Scientist: How does a small protein grip a helical surface where greasy side chains lie among charged ones? It has to cover the former without stranding the latter away from water. Our target is the KfrA N-terminal DNA-binding domain-containing protein from Brevundimonas, possibly just one domain of it.

The target sequence is: MRPLQLKMKFGKLIEECGGLKEASQACEDLARRYSVPQLSRCCTPNAPDFAPIDIVMALEEYCGQNIVSSAMAEQRPSERSAVGDLMDEASEATEVVALLQRHVREARSDGRISPREAQAIIAQAEAAIEQLRDVVDAVNAVAEAGR

The starting design, a three-helix minibinder, is: GEKELKKKILELIKEILEKPIKLAELWIKIFKDDGNDEEDDKKIEKTLKELKEIVKDLKDEFENNEDFFKKIGVPPEKLDKIERNIDSSLAALN

Computed backbone of the complex, before any changes:
Amino acid sequence: MRPLQLKMKFGKLIEECGGLKEASQACEDLARRYSVPQLSRCCTPNAPDFAPIDIVMALEEYCGQNIVSSAMAEQRPSERSAVGDLMDEASEATEVVALLQRHVREARSDGRISPREAQAIIAQAEAAIEQLRDVVDAVNAVAEAGR
Amino acid sequence: GEKELKKKILELIKEILEKPIKLAELWIKIFKDDGNDEEDDKKIEKTLKELKEIVKDLKDEFENNEDFFKKIGVPPEKLDKIERNIDSSLAALN
Repeated sequence: MRPLQLKMKFGKLIEECGGLKEASQACEDLARRYSVPQLSRCCTPNAPDFAPIDIVMALEEYCGQNIVSSAMAEQRPSERSAVGDLMDEASEATEVVALLQRHVREARSDGRISPREAQAIIAQAEAAIEQLRDVVDAVNAVAEAGR
Repeated sequence: GEKELKKKILELIKEILEKPIKLAELWIKIFKDDGNDEEDDKKIEKTLKELKEIVKDLKDEFENNEDFFKKIGVPPEKLDKIERNIDSSLAALN
């Protein structure tokens, strides 16, 4: 999984836990103290922080969804041989762009986007395009194999 | 038969991916140019509307073909993930 996509998936995990405060409480209950600012940095595209595995496991146990761990498991290079796998990857890549659009909308609602925010958005968009084109390439490869 | 349905689904996937790419390219242009004009805003709104429609079409095709995916062996967890990704996309695009 590309670093940016990992941060976006962790952000979705936090939302499914009910937000930063609920997630921080779940961490303390199920693993260890992990503050709201620490969690927030793990979701922030330009921040160097990444969620520790034990924190990911605790939050996934809390919300009952394997959002980050499933995404990590599916990022291995592999032959793309099934239509189901391509549909899954397409749905995931589409979600990446939809979450980017929401992020841009939220950032613009404050009336200003800082140079740091703009660079983060550019990086997210570039990563999303690469992921989307990889899916298109995989679809073409499967179509060629079926001929 | 199944071969023609697989072909249809593959073509749908390719068509669906064009709008997210276009939207991401527009955001790169806007933020690299250190701002935007009214024409860029119109292009974003049009592409966003088209993306919303494409994701709705994806949802419909997925639901209409769910039995096909089960038949070819897609595990229930993956079917649930696909549905969640589509629903999450629609929510984020609102």

Colleague: All the structures and outcomes here are computed rather than measured. Each step mutates the current lead, meaning the best design so far.

Scientist: The first step pairs L51Y with K81R. Binder Leu51, in helix 2, grazes target Val97, while Lys81, in helix 3, forms salt bridges with target Asp88 and Glu92. Do these mutations impair binding?

Colleague: No, predicted binding is left intact, and the lead stays. Tyr51 rests on target Thr94 and Val97. Arg81 keeps both salt bridges, as one might expect with the charge conserved.

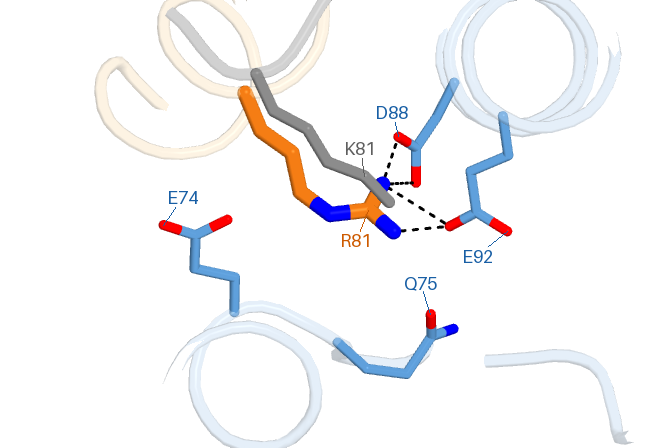
K81R near target Glu74, Asp88 and Glu92, with the old side chain gray, the new one orange and target residues blue. Only one of the repeated predictions is pictured each time, with dashes for its possible hydrogen bonds; a bond that most other predictions lack is treated as absent in the text.

Scientist: Binder Phe31, in helix 1, nestles among target Val104, Ile113, Ala118, Ile121 and Ile122. Is binding lost with F31W?

Colleague: Yes, predicted binding declines. Trp31 reaches target Ala107 but leaves Ile121, and the binder shifts, with its Leu17 losing target Leu132 and Val136. The larger ring probably doesn't fit without displacing the helix.

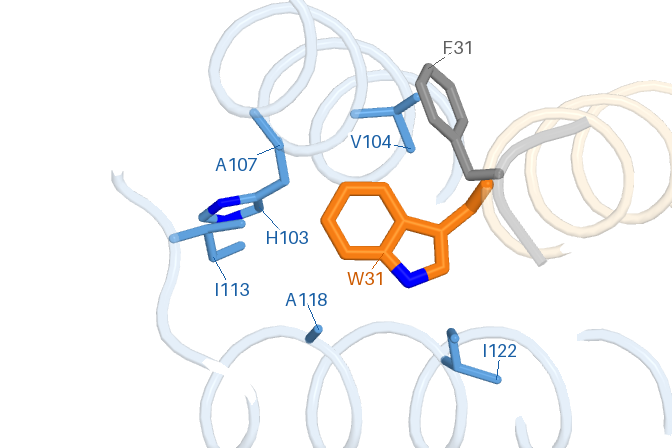
F31W with target Val104, Ala107, Ile113, Ala118 and Ile122, the old binder overlaid on the new pose.

Scientist: Binder Ala24, midway along helix 1, touches target Ala125 and Ile129. Does binding rise after A24L?

Colleague: Yes, it rises in the prediction, and this becomes the current lead. Leu24 keeps both contacts and adds target Val97 and Ala128. It seems to fill a hydrophobic gap between two target helices that a methyl group can't span.

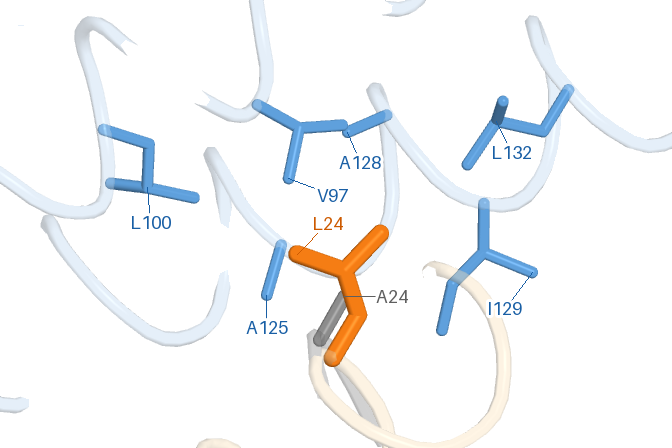
A24L among target Val97, Ala125, Ala128 and Ile129.

Scientist: In this lead, binder Leu51 lies against target Val97, Ala98 and Gln101. How does L51F affect affinity?

Colleague: Predicted affinity decreases. Phe51 trades target Gln101 for Thr94, and binder Leu48 loses target Arg105. The ring may nudge helix 2, but tyrosine was tolerated earlier, so bulk alone is a poor explanation.

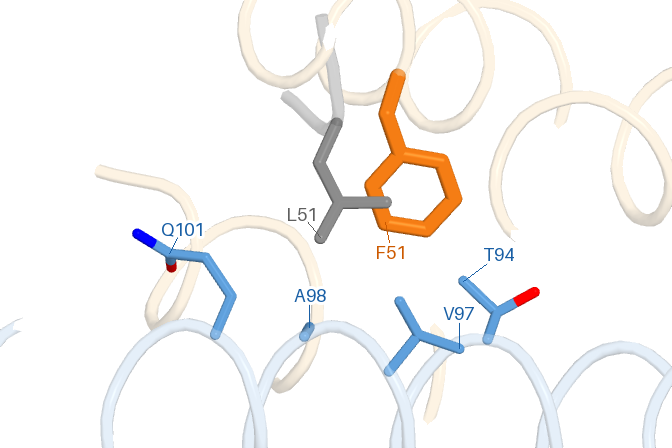
L51F beside target Thr94, Val97, Ala98 and Gln101.

Scientist: Binder Asn85, in helix 3, hydrogen-bonds to target Ser91 and touches Glu95. Compared with the current lead, does N85Y improve binding?

Colleague: No, modelled binding declines. Tyr85 lies against target Ser91, Glu92 and Glu95 without that hydrogen bond, and binder Lys81 loses its salt bridge to Glu92. In this design, the ring may disrupt the polar pairings.

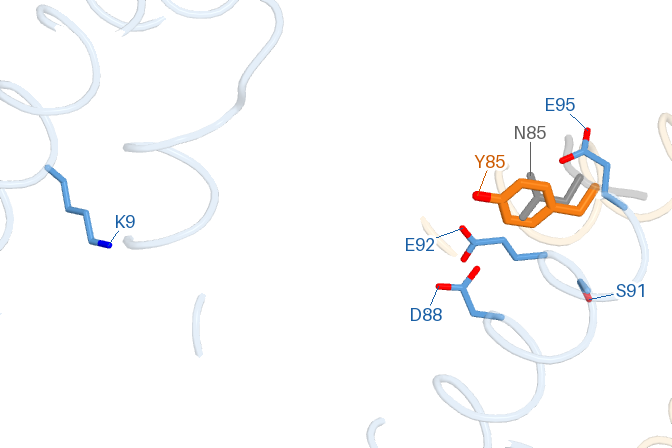
N85Y near target Ser91, Glu92 and Glu95.

Scientist: Next come I28L and I44A. Binder Ile28, in helix 1, contacts target Ile122, Ala125 and Glu126. Ile44, in helix 2, meets target Val104 and Arg108, with a backbone hydrogen bond to Gln101. Would this version bind any differently?

Colleague: Yes, it is predicted to bind far more weakly. Leu28 keeps the same partners, whereas Ala44 makes no lasting target contact. Lost packing at 44 is a plausible cause, but neither mutation is tested alone.

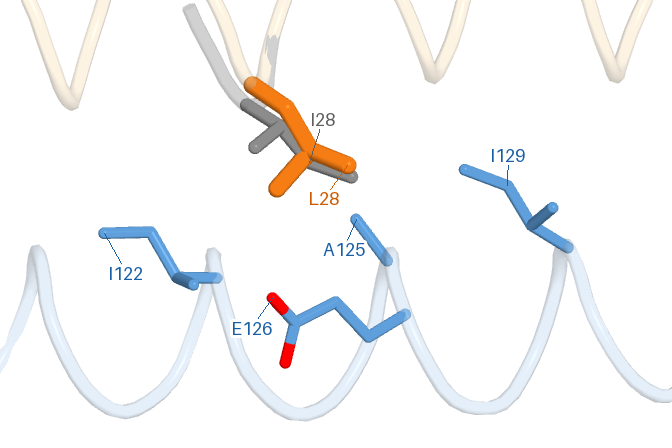
I28L beside target Ile122, Ala125 and Glu126.

Scientist: Binder Pro20, in helix 1, touches target Val97 and Leu132, and Ile82, in helix 3, touches target Met87 and Asp88. Do P20E and I82L impair binding?

Colleague: No, computed binding holds steady, and neither is kept. Glu20 lies against target Ala90, Ala93 and Thr94, and Leu82 also moves to Thr94. The new contacts may simply offset the old ones.

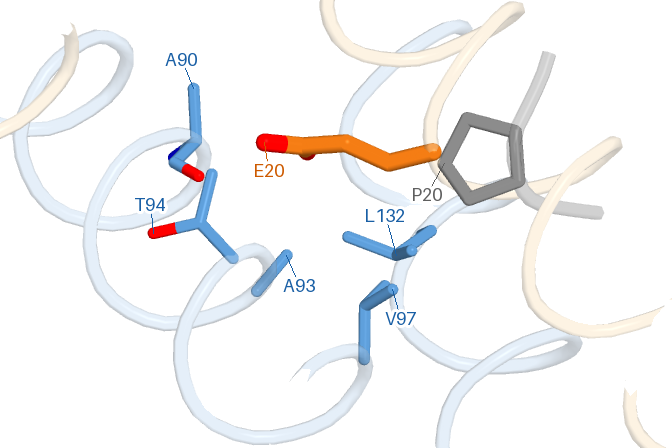
P20E with target Ala90, Ala93, Thr94, Val97 and Leu132.

Scientist: Binder Lys6, early in helix 1, rests on target Val83, and Pro20 still meets Val97 and Leu132. Is binding lost with K6R and P20S?

Colleague: No, the prediction shows a gain, and both join Leu24 in the current lead. Arg6 keeps Val83 and adds a hydrogen bond to the backbone of target Val142. Ser20 retains proline's partners, and binder Trp27 gains a hydrogen bond to target Gln101. Arginine's reach could help, as could removing a proline from a helix, but the two can't be separated.

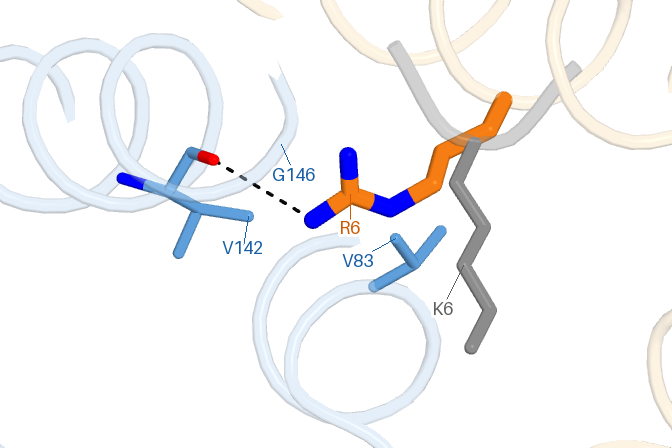
K6R near target Val83, Val142 and Gly146.

Scientist: Now take L24W with K78N. Binder Leu24 sits among target Val97, Ala125, Ala128 and Ile129, and Lys78, in helix 3, forms a salt bridge with target Asp88. Does binding rise?

Colleague: No, predicted binding falls. Trp24 adds target Val96 and Leu100, but binder Ser20 loses Val97, and Asn78 offers Asp88 only a hydrogen bond. Crowding, the lost charge or both could be responsible.

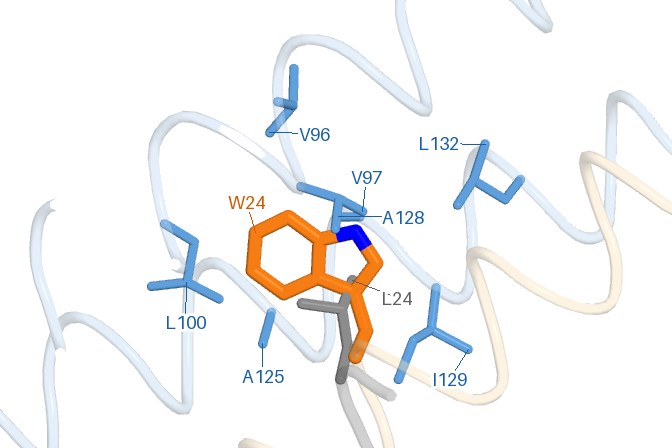
L24W among target Val96, Val97, Leu100, Ala125, Ala128 and Ile129.

Scientist: Binder Asn85 still bonds to target Ser91, and Ser89, a helical turn along, bonds to the backbone of target Glu95. What do N85Y and S89A together do to affinity?

Colleague: There is no discernible effect on predicted affinity. Tyr85 now touches target Thr94 and hydrogen-bonds to Glu95, while Ala89 meets Ala98 and Gln101. That new bond may compensate for those lost. Both the lead and position 89 differ from the earlier N85Y step, so alanine can't be credited with a rescue.

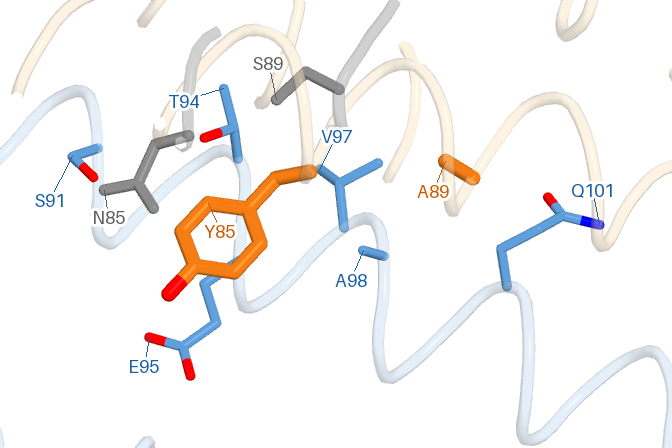
N85Y and S89A near target Ser91, Thr94, Glu95, Ala98 and Gln101, the old binder overlaid on the new pose.

Scientist: And S89A alone, removing the hydroxyl that bonds to target Glu95? Does it improve on the current lead?

Colleague: No, modelled binding is on a par. Ala89 again settles against target Ala98 and Gln101, so a little packing apparently substitutes for the hydrogen bond.

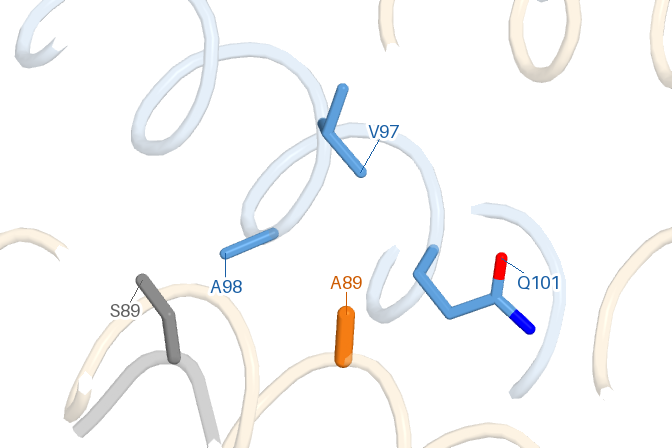
S89A beside target Val97, Ala98 and Gln101, the old binder overlaid on the new pose.

Scientist: Binder Pro75 sits in a loop, with no lasting target contact. Would P75S change binding?

Colleague: No, it is predicted to bind essentially no differently. Ser75 also stays clear of the target. Binder Arg6 loses its bond to target Val142, which suggests that bond isn't essential.

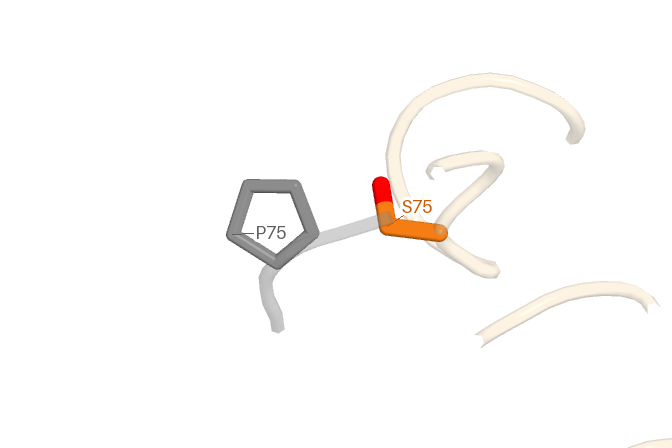
P75S with the old binder overlaid on the new pose and no target residue near enough to draw.

Scientist: Binder Glu4, near the start of helix 1, has no regular partner on the target. Does E4D impair binding?

Colleague: No, computed binding is intact. Asp4 keeps the charge and stays off the interface, so the shorter side chain probably matters little.

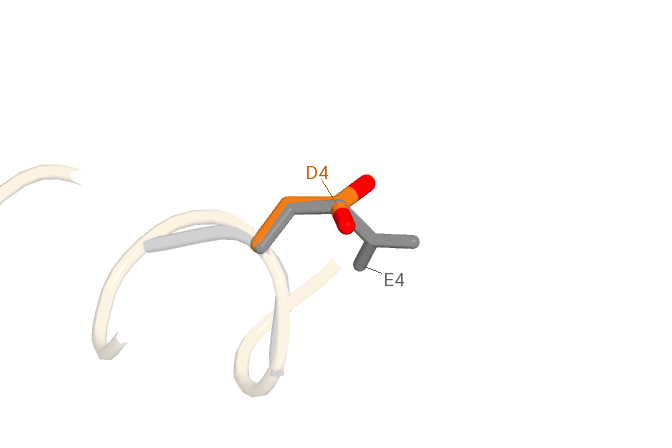
E4D with the old binder overlaid on the new pose and no target residue near enough to draw.

Scientist: In the current lead, binder Leu51 has no persistent target contact, and Ser89 bonds to target Glu95. Is binding lost with L51F plus S89A?

Colleague: No, it's preserved in the prediction, and the lead stands. Phe51 reaches target Thr94, and Ala89 touches Gln101. Phenylalanine may be tolerated now because it displaces no leucine contacts, though S89A could also play a part.

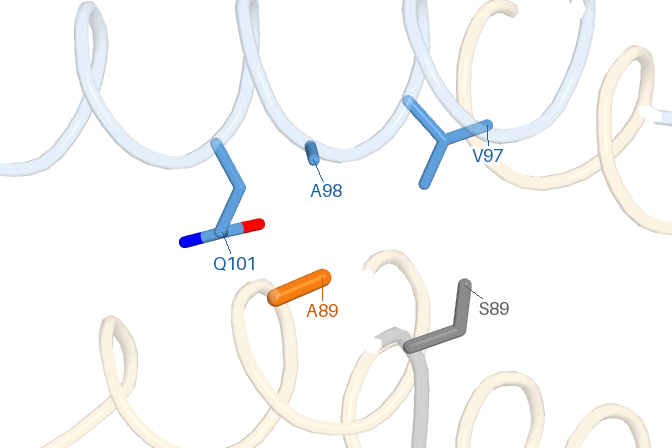
S89A near target Val97, Ala98 and Gln101, the old binder overlaid on the new pose.

Scientist: Binder Leu10, in helix 1, contacts target Val83, Val139, Val142 and Ala143, while Glu45, in helix 2, has no steady partner. Does binding rise after L10D and E45D?

Colleague: No, modelled binding falls. Asp10 loses Val83 and only brushes the other three, while Asp45 remains off the interface. A carboxylate in a hydrophobic patch is the likelier culprit, although the mutations come together.

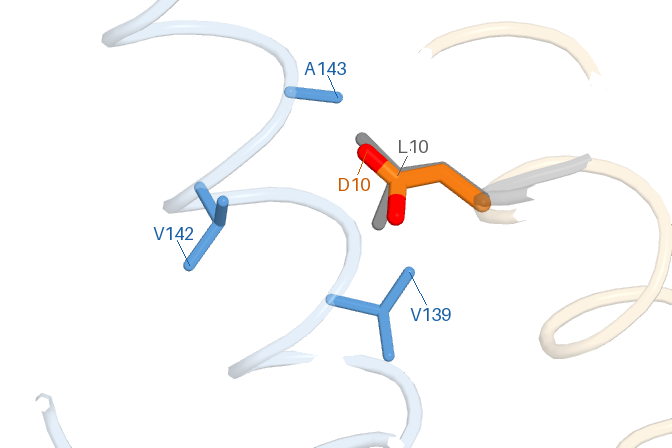
L10D facing target Val139, Val142 and Ala143.

Scientist: Binder Ile54, in helix 2, makes no lasting target contact, and Lys81 pairs with target Asp88 and Glu92. How do I54S and K81R affect affinity?

Colleague: Predicted affinity is about the same. Ser54 stays away from the target. Arg81 forms salt bridges with target Glu74 and Asp88, while binder Lys78 loses its bridge to Asp88. This acidic patch seems to accept several pairings.

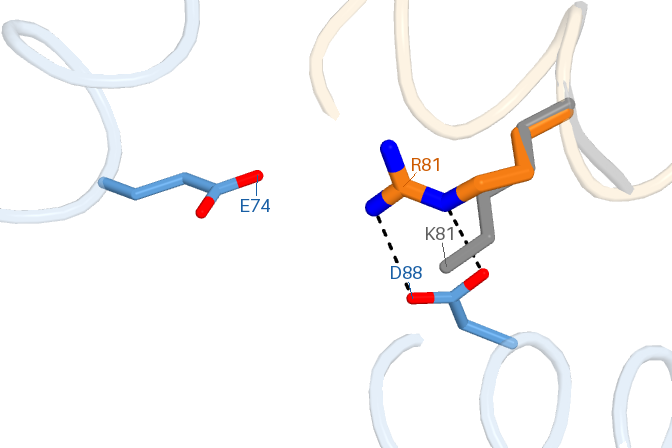
K81R with target Glu74 and Asp88, the old binder overlaid on the new pose.

Scientist: Which design comes out best overall?

Colleague: The one carrying A24L, K6R and P20S. It is predicted to bind far better than the starting design, with a confidently modelled interface.

Its sequence is: GEKELRKKILELIKEILEKSIKLLELWIKIFKDDGNDEEDDKKIEKTLKELKEIVKDLKDEFENNEDFFKKIGVPPEKLDKIERNIDSSLAALN

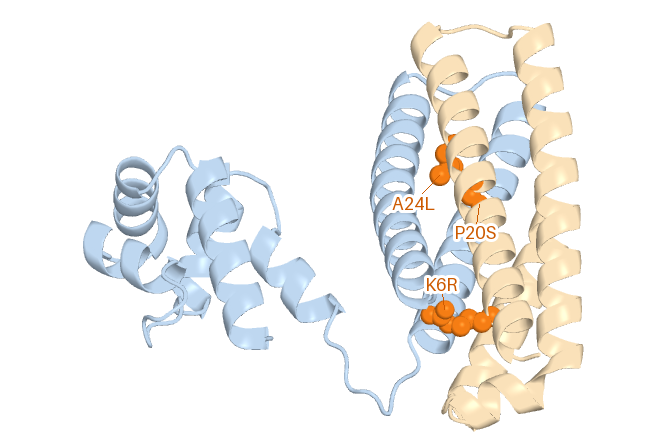
The final complex, with the target pale blue, the binder pale orange and side chains that differ from the start as orange spheres.

Scientist: So what does this target want from a binder?

Colleague: The predictions favor a hydrophobic stripe along binder helix 1: Leu10, Ile13, Leu17, Ile21, Leu24, Ile28 and Phe31. Size matters, with leucine preferred to alanine at 24 and phenylalanine to tryptophan at 31. Arg6 and Ser20 are favored as a pair.

Around that stripe, the best model matches charges. Binder Glu25 and Asp41 meet target Arg133 and Arg108, while binder Lys32 meets target Glu126. Binder Lys78 and Lys81 face the acidic patch at target Asp88, and arginine also serves at 81. Asparagine is the safer choice at binder position 85, while 89 takes serine or alanine.

The predictions argue against tryptophan at 31, and aromatic rings at 51 or 85 bring no gain. Aspartate at 10, tryptophan at 24, asparagine at 78 and the I28L and I44A combination also look best avoided, though that evidence comes only from paired mutations.